# Minibinder edits against a Photinus pyralis MADF domain-containing protein

The target is a MADF domain-containing protein from Photinus pyralis.

Target sequence: MAVKRWTEAQTLKFVELYEDAECLWNFRHALYKNKDARDTASRNLINQMNLPNFDNNDLKNKIKNIRSTYVQEVNKIKRAIKSGMSPDESYVSHLPWFNTAHRFLKEVVNTREHFSNHKSVSECKRGKRKSKC

Starting binder: SLLEVMERYLDEVEASGNKKLTENYKFYMDLVRRKEERGEPYSKREARKLYGFMNLLIYFFEGRGNEEAAREFSYYADVFAEIAQ

Structure prediction before any mutation:
């Protein structure tokens, strides 16, 4: 019953397909809340993975796992920069998919933290409207 | 070239005041210099280490608002990811 752990190549393939399925991760995408578009993107991603026993529930869990792992790797990088540890001792990413994920997940994950730190609602109301926030 | 990119941004790394990062940056810059001067390929082990360091540099320069540097190091992260496989 338990799905075997993916190889690094399979995980990289998944991250690349996930990046292409923009409505599944980009909350600013016009089709982000569109159920039909999300269902179609999900089916296409599942079919392209071409794995036995990989269904919609597995897809949701894998997305969650990828996003969580990405955050963990970012936190390792932050610690490595602060501590000044050597590359051999501090952070050596073996996740070949990290840079691919960083290209698009940095806007999603860091945007939530970034908005909280900016207090974006208060700044927008106090400052210029659209162009200065 | 990667050497040219690293030489271009060395002063900003030094100015950060992060001594260990600066030491690691110079260490990898020396490695890159040797490879480019000799025309030697990177081993998979070297490429894995450089991939990790490129990802660290991307985050570092993004945090400083230097998106140009981040883009350049992102390009080389992809190069090393390919070599490391």
């Amino acid at each position: 019953m338990a799905v075997k752990r993916w190889t690094e190549a399979q995980t990289l393939k998944f991250v690349e397909l996930y990046e292409d399925a923009e409505c599944l991760w980009n909350f600013r995408h016009a089709l982000y809340k569109n159920k039909d578009a999300r269902d179609t993107a999900s089916r296409n991603l599942i079919n392209q993975m071409n794995l036995p026993n990989f269904d919609n529930n597995d897809l949701k869990n894998k997305i969650k796992n990828i996003r969580s792992t990405y955050v963990q790797e970012v936190n390792k990088i932050k610690r490595a920069i602060k501590s000044g540890m050597s590359p051999d001792e501090s952070y050596v990413s073996h996740l070949p998919w990290f840079n691919t994920a960083h290209r698009f997940l940095k806007e999603v994950v860091n945007t939530r933290e970034h908005f909280s730190n900016h207090k974006s609602v208060s700044e927008c109301k106090r400052g210029k409207r659209k162009s200065k926030c | 070239s990667l050497l040219e990119v690293m030489e271009r941004y060395l002063d900003e790394v030094e100015a950060s005041g992060n001594k260990k990062l600066t030491e690691n940056y110079k260490f990898y810059m020396d490695l890159v210099r040797r490879k480019e001067e000799r025309g030697e390929p990177y081993s998979k082990r070297e490429a894995r280490k450089l991939y990790g360091f490129m990802n660290l540099l991307i985050y570092f320069f993004e945090g400083r608002g230097n998106e140009e540097a981040a883009r350049e190091f992102s390009y080389y992260a992809d190069v090393f990811a390919e070599i490391a496989q």

All structures and binding effects described here come from computation, not measurement.

## 1. K19E+G52S+A81V

Our calculations indicate that K19E+G52S+A81V favors complex formation relative to the starting binder. In binder helix 3, G52 only grazes the target, whereas S52 rests against target Y91, V92 and S93 and hydrogen-bonds to the S93 backbone. In helix 4, V81 reaches target P96, a contact alanine does not make. Neither residue at binder position 19 engages the target steadily. The gain cannot be assigned to one edit, and all three enter the template, the best design so far.

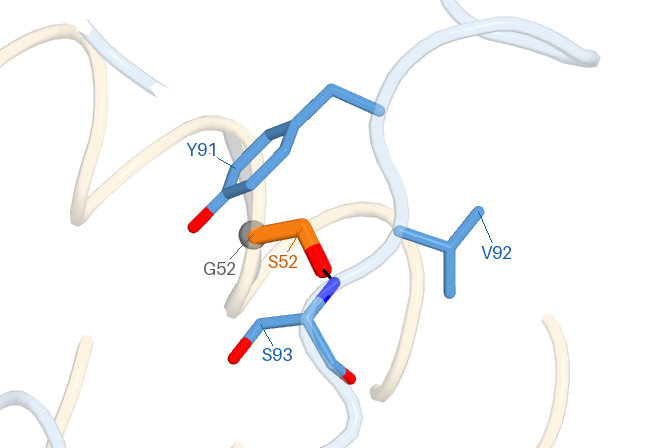
G52S beside target Y91, V92 and S93, with the old side chain in gray, the new one in orange and target residues in blue. Throughout, dashed lines are the polar contacts of just the one model drawn; the description keeps to bonds found in a majority of the models.

## 2. Y59E

Taken on its own, Y59E is predicted to disfavor binding strongly. Y59, in binder helix 3, lies against target V74, I77 and K78. Glutamate trades V74 for I81 and forms no salt bridge with K78, while binder S52 loses some of its packing. Placing a charge against this largely nonpolar patch probably costs hydration without enough in return. The template keeps Y59.

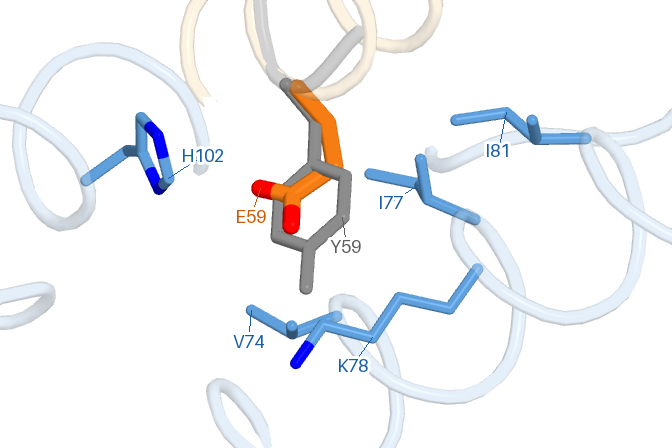
Y59E with target V74, I77, K78 and I81.

## 3. R48K+K49Q+L56F

In this binder, R48K+K49Q+L56F sharply reduces predicted binding. K48 merely brushes target H94, and Q49 gives up the salt bridge to target D88. F56 keeps leucine's contacts with target I77 and I81 and adds A80 and P87, but binder N18 loses its hydrogen bond to the target I81 backbone and S52 loses packing. The larger ring may push the surfaces apart, though its effect is not isolated. None of these edits is kept.

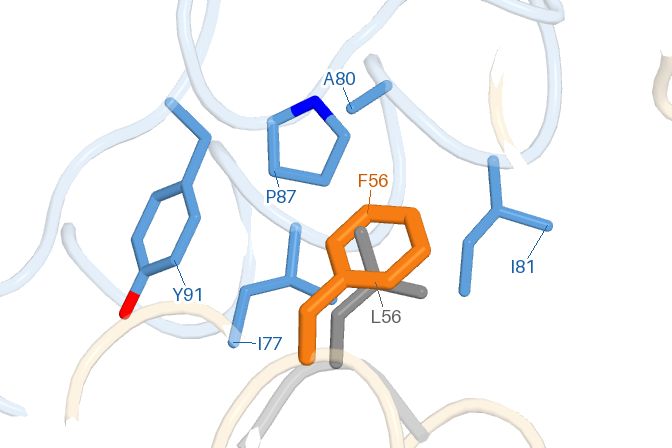
L56F with target I77, A80, I81 and P87.

## 4. S52G

The binder bearing S52G is expected to stick to the target about as well as the template. Glycine gives up serine's contacts with target Y91, V92 and S93, including the backbone hydrogen bond. Those contacts therefore seem to be worth little, which points to A81V or K19E as the source of the gain in variant 1. The template retains S52.

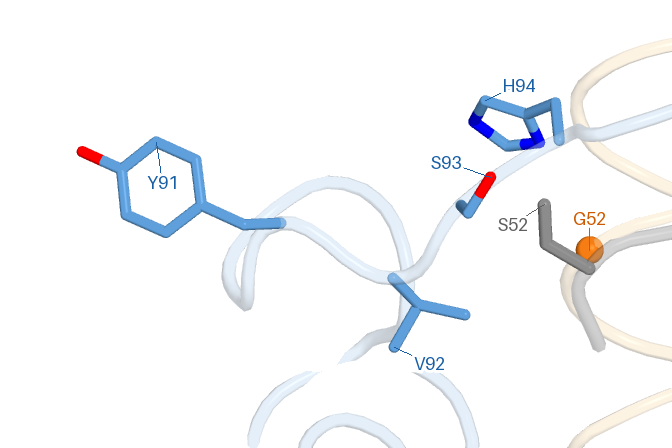
S52G beside target Y91, V92, S93 and H94.

## 5. Y59I

Our calculations indicate that Y59I favors complex formation. Isoleucine keeps tyrosine's contacts with target V74, I77 and K78 and adds I81, F98 and H102, so it spans two target helices. A compact, branched hydrocarbon probably fits between them better than a long, flat ring. I59 joins the template.

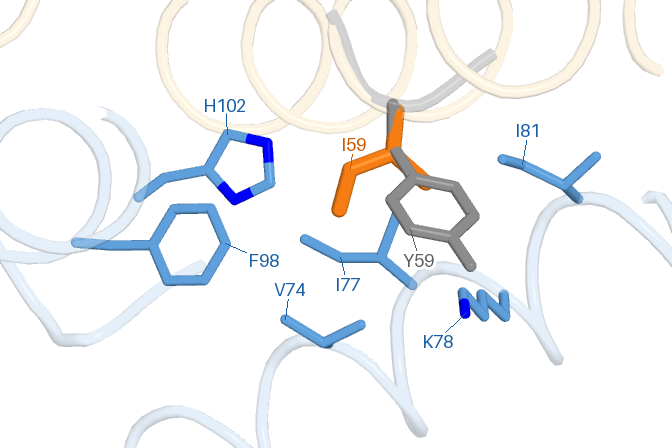
Y59I among target V74, I77, K78, I81, F98 and H102.

## 6. K49E+Y51F+I59V

Taken together, K49E+Y51F+I59V appears roughly binding-neutral in the model. E49 loses the salt bridge to target D88. F51 still lies against target P96 but, lacking a hydroxyl, cannot hydrogen-bond to the L95 and P96 backbone. The shorter V59 holds target I77, K78 and I81 but releases V74, F98 and H102. The contacts do not explain why these losses cost so little. The template is unchanged.

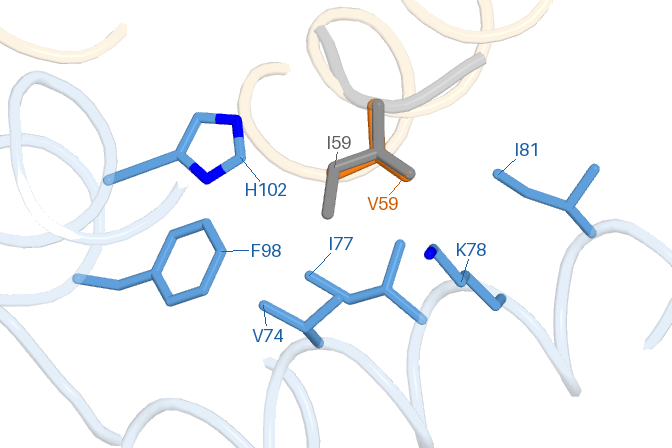
I59V with target V74, I77, K78, I81, F98 and H102.

## 7. F27N+I59K+D78W

In this binder, F27N+I59K+D78W greatly reduces predicted binding. The variant cannot be placed reliably on the target, so only the old contacts are informative. Lysine puts a charge where I59 fills a nonpolar patch, and tryptophan replaces a D78 that hydrogen-bonds to target N99 and pairs with R103. Binder F27 has no lasting target contact, but replacing it could disturb the binder's fold. Any of these may contribute, and all are discarded.

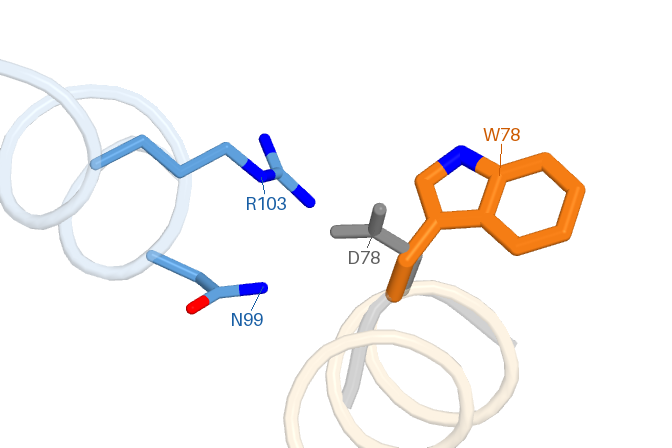
D78W, laid onto the template's pose, beside target N99 and R103.

## 8. I59F

The binder bearing I59F is predicted to stick to the target less well than the template. Phenylalanine retains target V74, I77, F98 and H102 but loses K78 and I81. Both side chains are hydrophobic, so shape is the likely difference, consistent with isoleucine also outperforming tyrosine here. I59 stays.

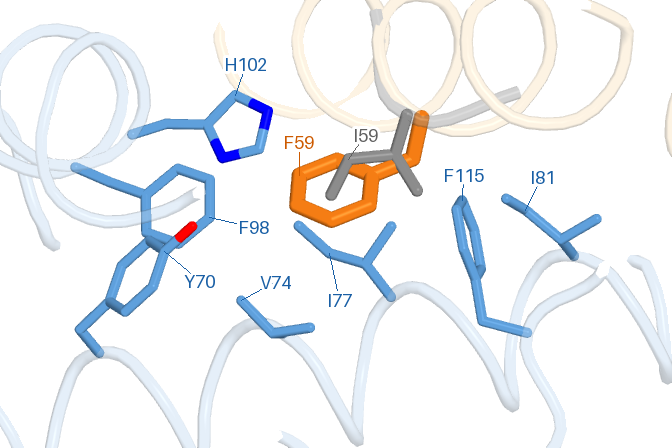
I59F among target V74, I77, I81, F98 and H102.

## 9. E62F+A77M

Our calculations indicate that E62F+A77M strongly disfavors complex formation. No trustworthy binding geometry emerges. In the template, E62 hydrogen-bonds to target H102 and forms a salt bridge with K106, neither of which a phenylalanine side chain can do. Binder A77 sits against target N99, where methionine may lack room. The two effects cannot be separated, and neither edit is kept.

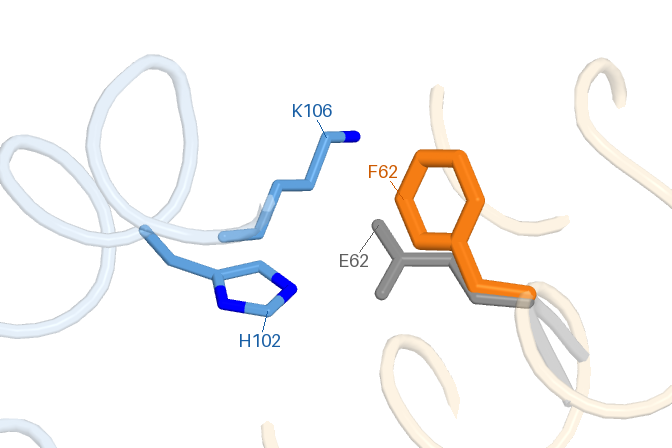
E62F, laid onto the template's pose, beside target H102 and K106.

## 10. K49N

Taken on its own, K49N appears about binding-neutral in the calculations. The salt bridge to target D88 disappears, and asparagine makes only glancing contact with target E89. This ion pair seems dispensable, perhaps because water competes well for both charges. That fits the tolerance of K49E in variant 6 and makes K49Q an unlikely main cause of the drop in variant 3. The template keeps K49.

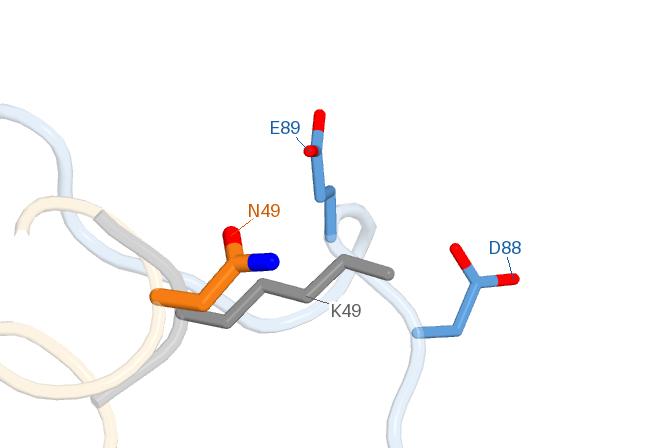
K49N near target D88 and E89.

## 11. K49R+E62H

In this binder, K49R+E62H reduces predicted binding. R49 only skims target D88. H62 still hydrogen-bonds to target H102 and touches K106, but the salt bridge to K106 is gone. Since binder position 49 tolerates losing its own ion pair, the missing negative charge at 62 is the likelier cause, although it is not tested alone. Both edits are dropped.

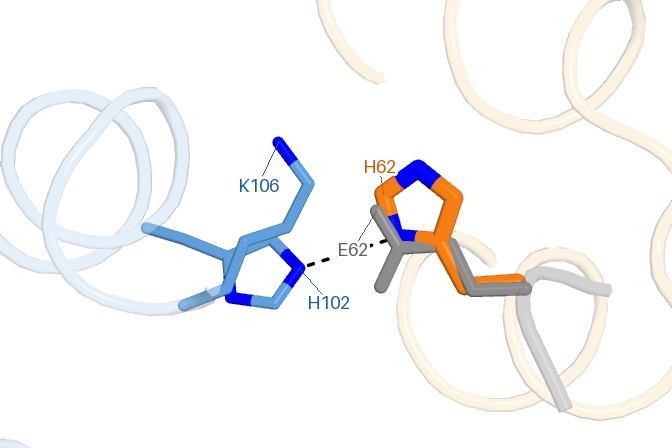
E62H with target H102 and K106.

## 12. R48M+S52E+S74R

The binder bearing R48M+S52E+S74R is expected to stick to the target less well than the template. M48 gains contact with target H94, while E52 touches target S93 without serine's hydrogen bond or its contact with Y91. In helix 4, R74 loses the hydrogen bonds to target N99, leans on R103 and brings a positive charge close to K106. Repulsion there is one plausible contributor. The template stands.

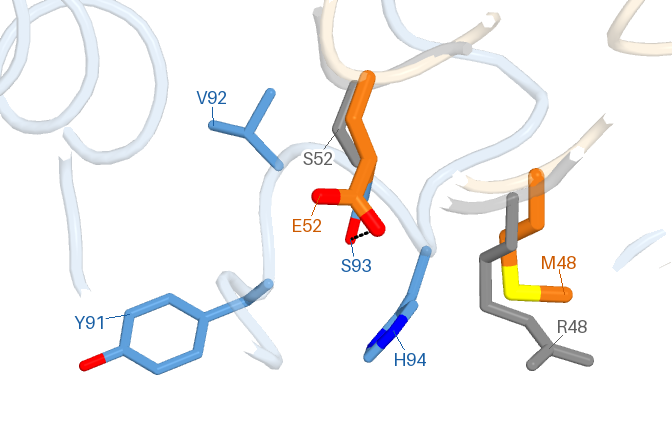
S52E and R48M beside target Y91, V92, S93 and H94.

## 13. S74Y

Our calculations indicate that S74Y is roughly neutral toward complex formation. Tyrosine exchanges serine's hydrogen bonds to target N99 for packing against N99 and H102. Elsewhere, binder Y51 gains a hydrogen bond to N99, and binder D78 loses its salt bridge with target R103. These changes may cancel, and they suggest that position 74 has room for a large uncharged residue. S74 remains in the template.

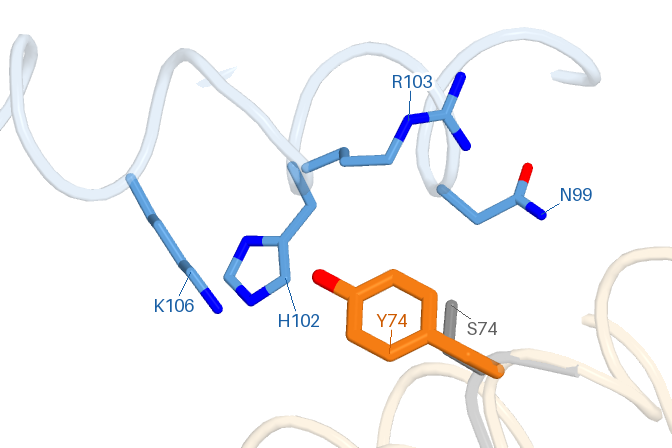
S74Y with target N99, H102, R103 and K106.

## 14. I58V+E62P+A77F

As a set, I58V+E62P+A77F is predicted to disfavor binding strongly. Binder position 58 stays marginal to the interface. P62 loses the interactions with target H102 and K106, and proline may also distort helix 3. F77 spreads from target N99 onto P96 and F98, while binder Y51 loses its hydrogen bonds to the target L95 and P96 backbone and I59 loses target V74. The new ring may be crowding its neighbors, but no edit is isolated. None is retained.

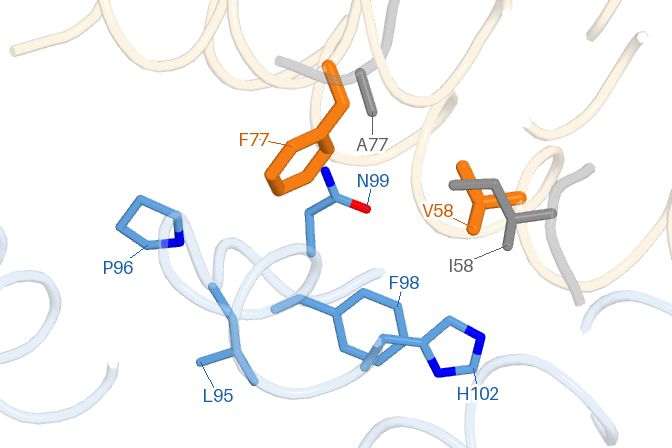
A77F and I58V near target L95, P96, F98, N99 and H102.

## 15. S52I+N55L

In this binder, S52I+N55L boosts predicted binding. I52 exchanges serine's contact with target Y91 and hydrogen bond to S93 for nonpolar contacts with P87 and V92. L55 keeps asparagine's contact with target F98 and adds N99. Binder N24 shifts its hydrogen bond from the target M85 backbone to G84, and I59 lets go of target V74. Burying more hydrocarbon along helix 3 probably helps, though each edit's share is unknown. Both enter the template.

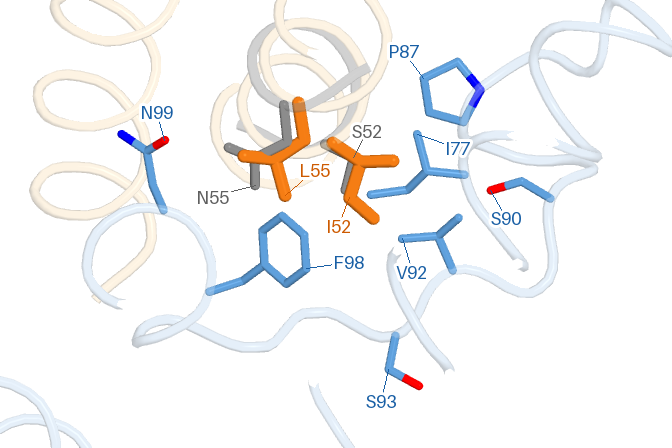
S52I and N55L with target P87, V92, S93, F98 and N99.

## 16. L55Q+L56I+A84I

The binder bearing L55Q+L56I+A84I is predicted to stick to the target less well than the template. Q55 keeps target F98 but loses N99, I56 meets the same target I77 and I81 as leucine, and I84 settles against target H94. Returning a polar amide to the position beside F98 may be the cost, though the altered branching at 56 or the added bulk at 84 could also matter. The edits are not carried forward.

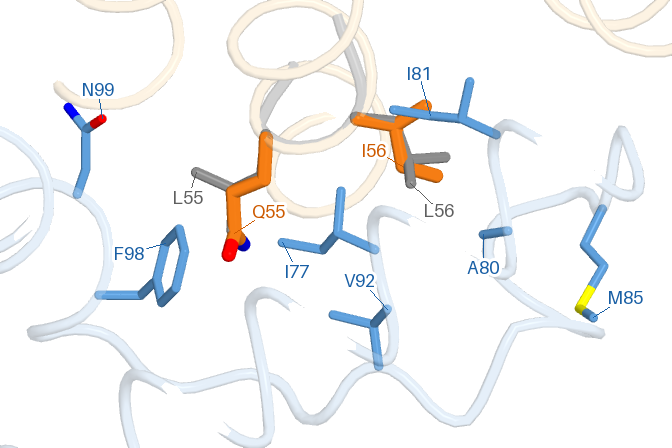
L56I and L55Q with target I77, I81, F98 and N99.

## 17. L55W+L56Y

Our calculations indicate that L55W+L56Y strongly disfavors complex formation. W55 adds target H102 to leucine's contacts. Y56 leaves target I77, keeps I81, reaches A80 and P87, and hydrogen-bonds to S90. Meanwhile binder N24 and Y51 lose their hydrogen bonds to the backbone of target G84 and P96, respectively. As in variant 3, extra bulk at the center seems to loosen the surrounding contacts. Both leucines stay.

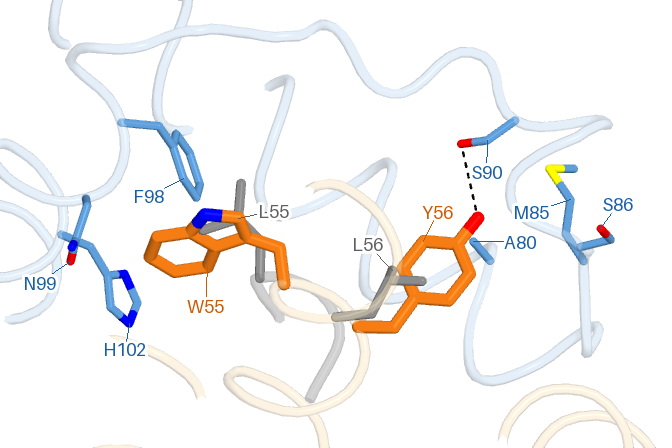
L56Y and L55W with target A80, S90, F98, N99 and H102.

## 18. K20R

Taken on its own, K20R is predicted to be about binding-neutral. In binder helix 2, arginine keeps lysine's contact with target G84 and adds a salt bridge to E89. Like the pair between binder K49 and target D88, this bridge to the target's loop seems to add little, possibly because it remains exposed to water. The template keeps K20.

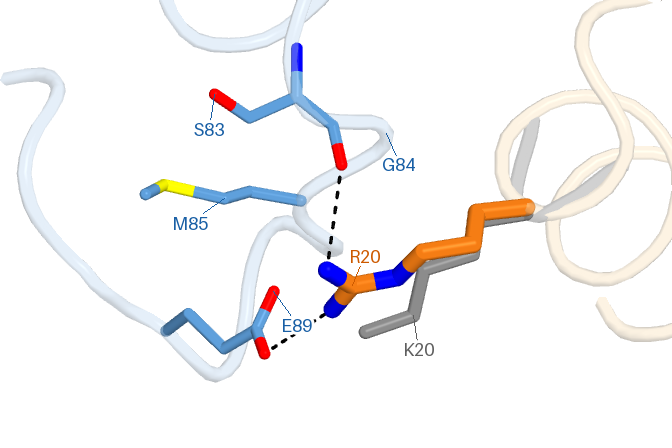
K20R beside target G84 and E89.

## 19. R48S+L55W+S74E

In this binder, R48S+L55W+S74E sharply reduces predicted binding. S48 loses arginine's contact with target H94, and E74 gives up the hydrogen bonds to target N99 without pairing with R103 or K106. W55 again reaches target H102, and binder Y51 again loses its hydrogen bond to the target P96 backbone, along with its P96 packing and its bond to N99. The recurrence suggests that tryptophan displaces Y51, though L55W is never tested alone. The template is unchanged.

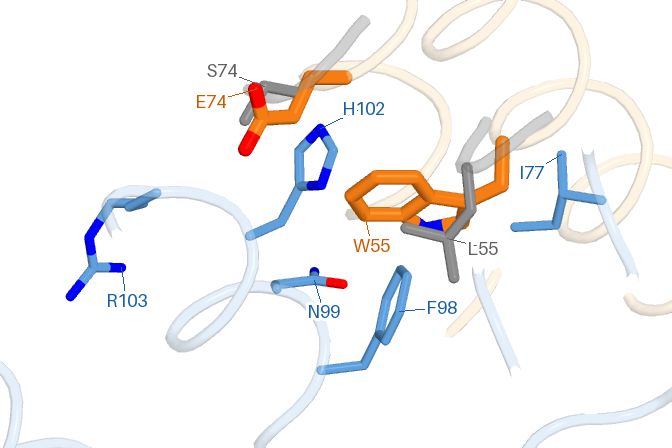
L55W and S74E with target F98, N99, H102 and R103.

## The best design

Variant 15 is the best overall, with a confidently modeled interface and predicted binding far better than the starting binder's. It carries K19E+G52I+N55L+Y59I+A81V.

Final binder: SLLEVMERYLDEVEASGNEKLTENYKFYMDLVRRKEERGEPYSKREARKLYIFMLLLIIFFEGRGNEEAAREFSYYADVFVEIAQ

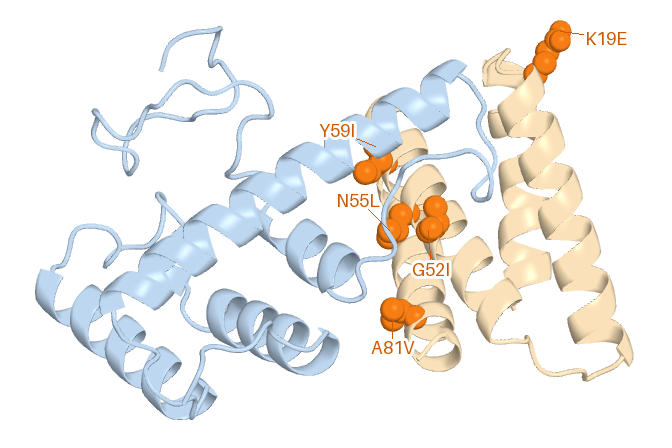
The final complex, with the target in pale blue, the binder in pale orange and side chains that differ from the start as orange spheres.

## What the predictions favor

The predictions favor medium-sized aliphatic side chains along binder helix 3: I52 against target P87 and V92, L55 against F98 and N99, L56 against I77 and I81, and I59 between I77, I81 and F98. The evidence is clearest at 59, where isoleucine outperforms tyrosine and phenylalanine, glutamate fares far worse than tyrosine, and valine is tolerated in combination. Binder V81 adds a nonpolar contact with target P96.

Around this core, the model favors keeping an acid at binder 62 for target H102 and K106, and a small residue at 77. Binder S74 and D78 hydrogen-bond to target N99, and Y51 to the target backbone at L95 and P96, although variants with Y74 or F51 hold up. Salt bridges from binder 20 and 49 to the target's acidic loop residues appear optional.

The changes to avoid are charges at binder 59 or 74, aromatic bulk at 55 or 56, larger residues at 77, and loss of the acid at 62. Apart from Y59E, these warnings rest on combined edits. New contacts at an edited position are not enough, since several bulky variants gain them while their neighbors lose hold and predicted binding falls.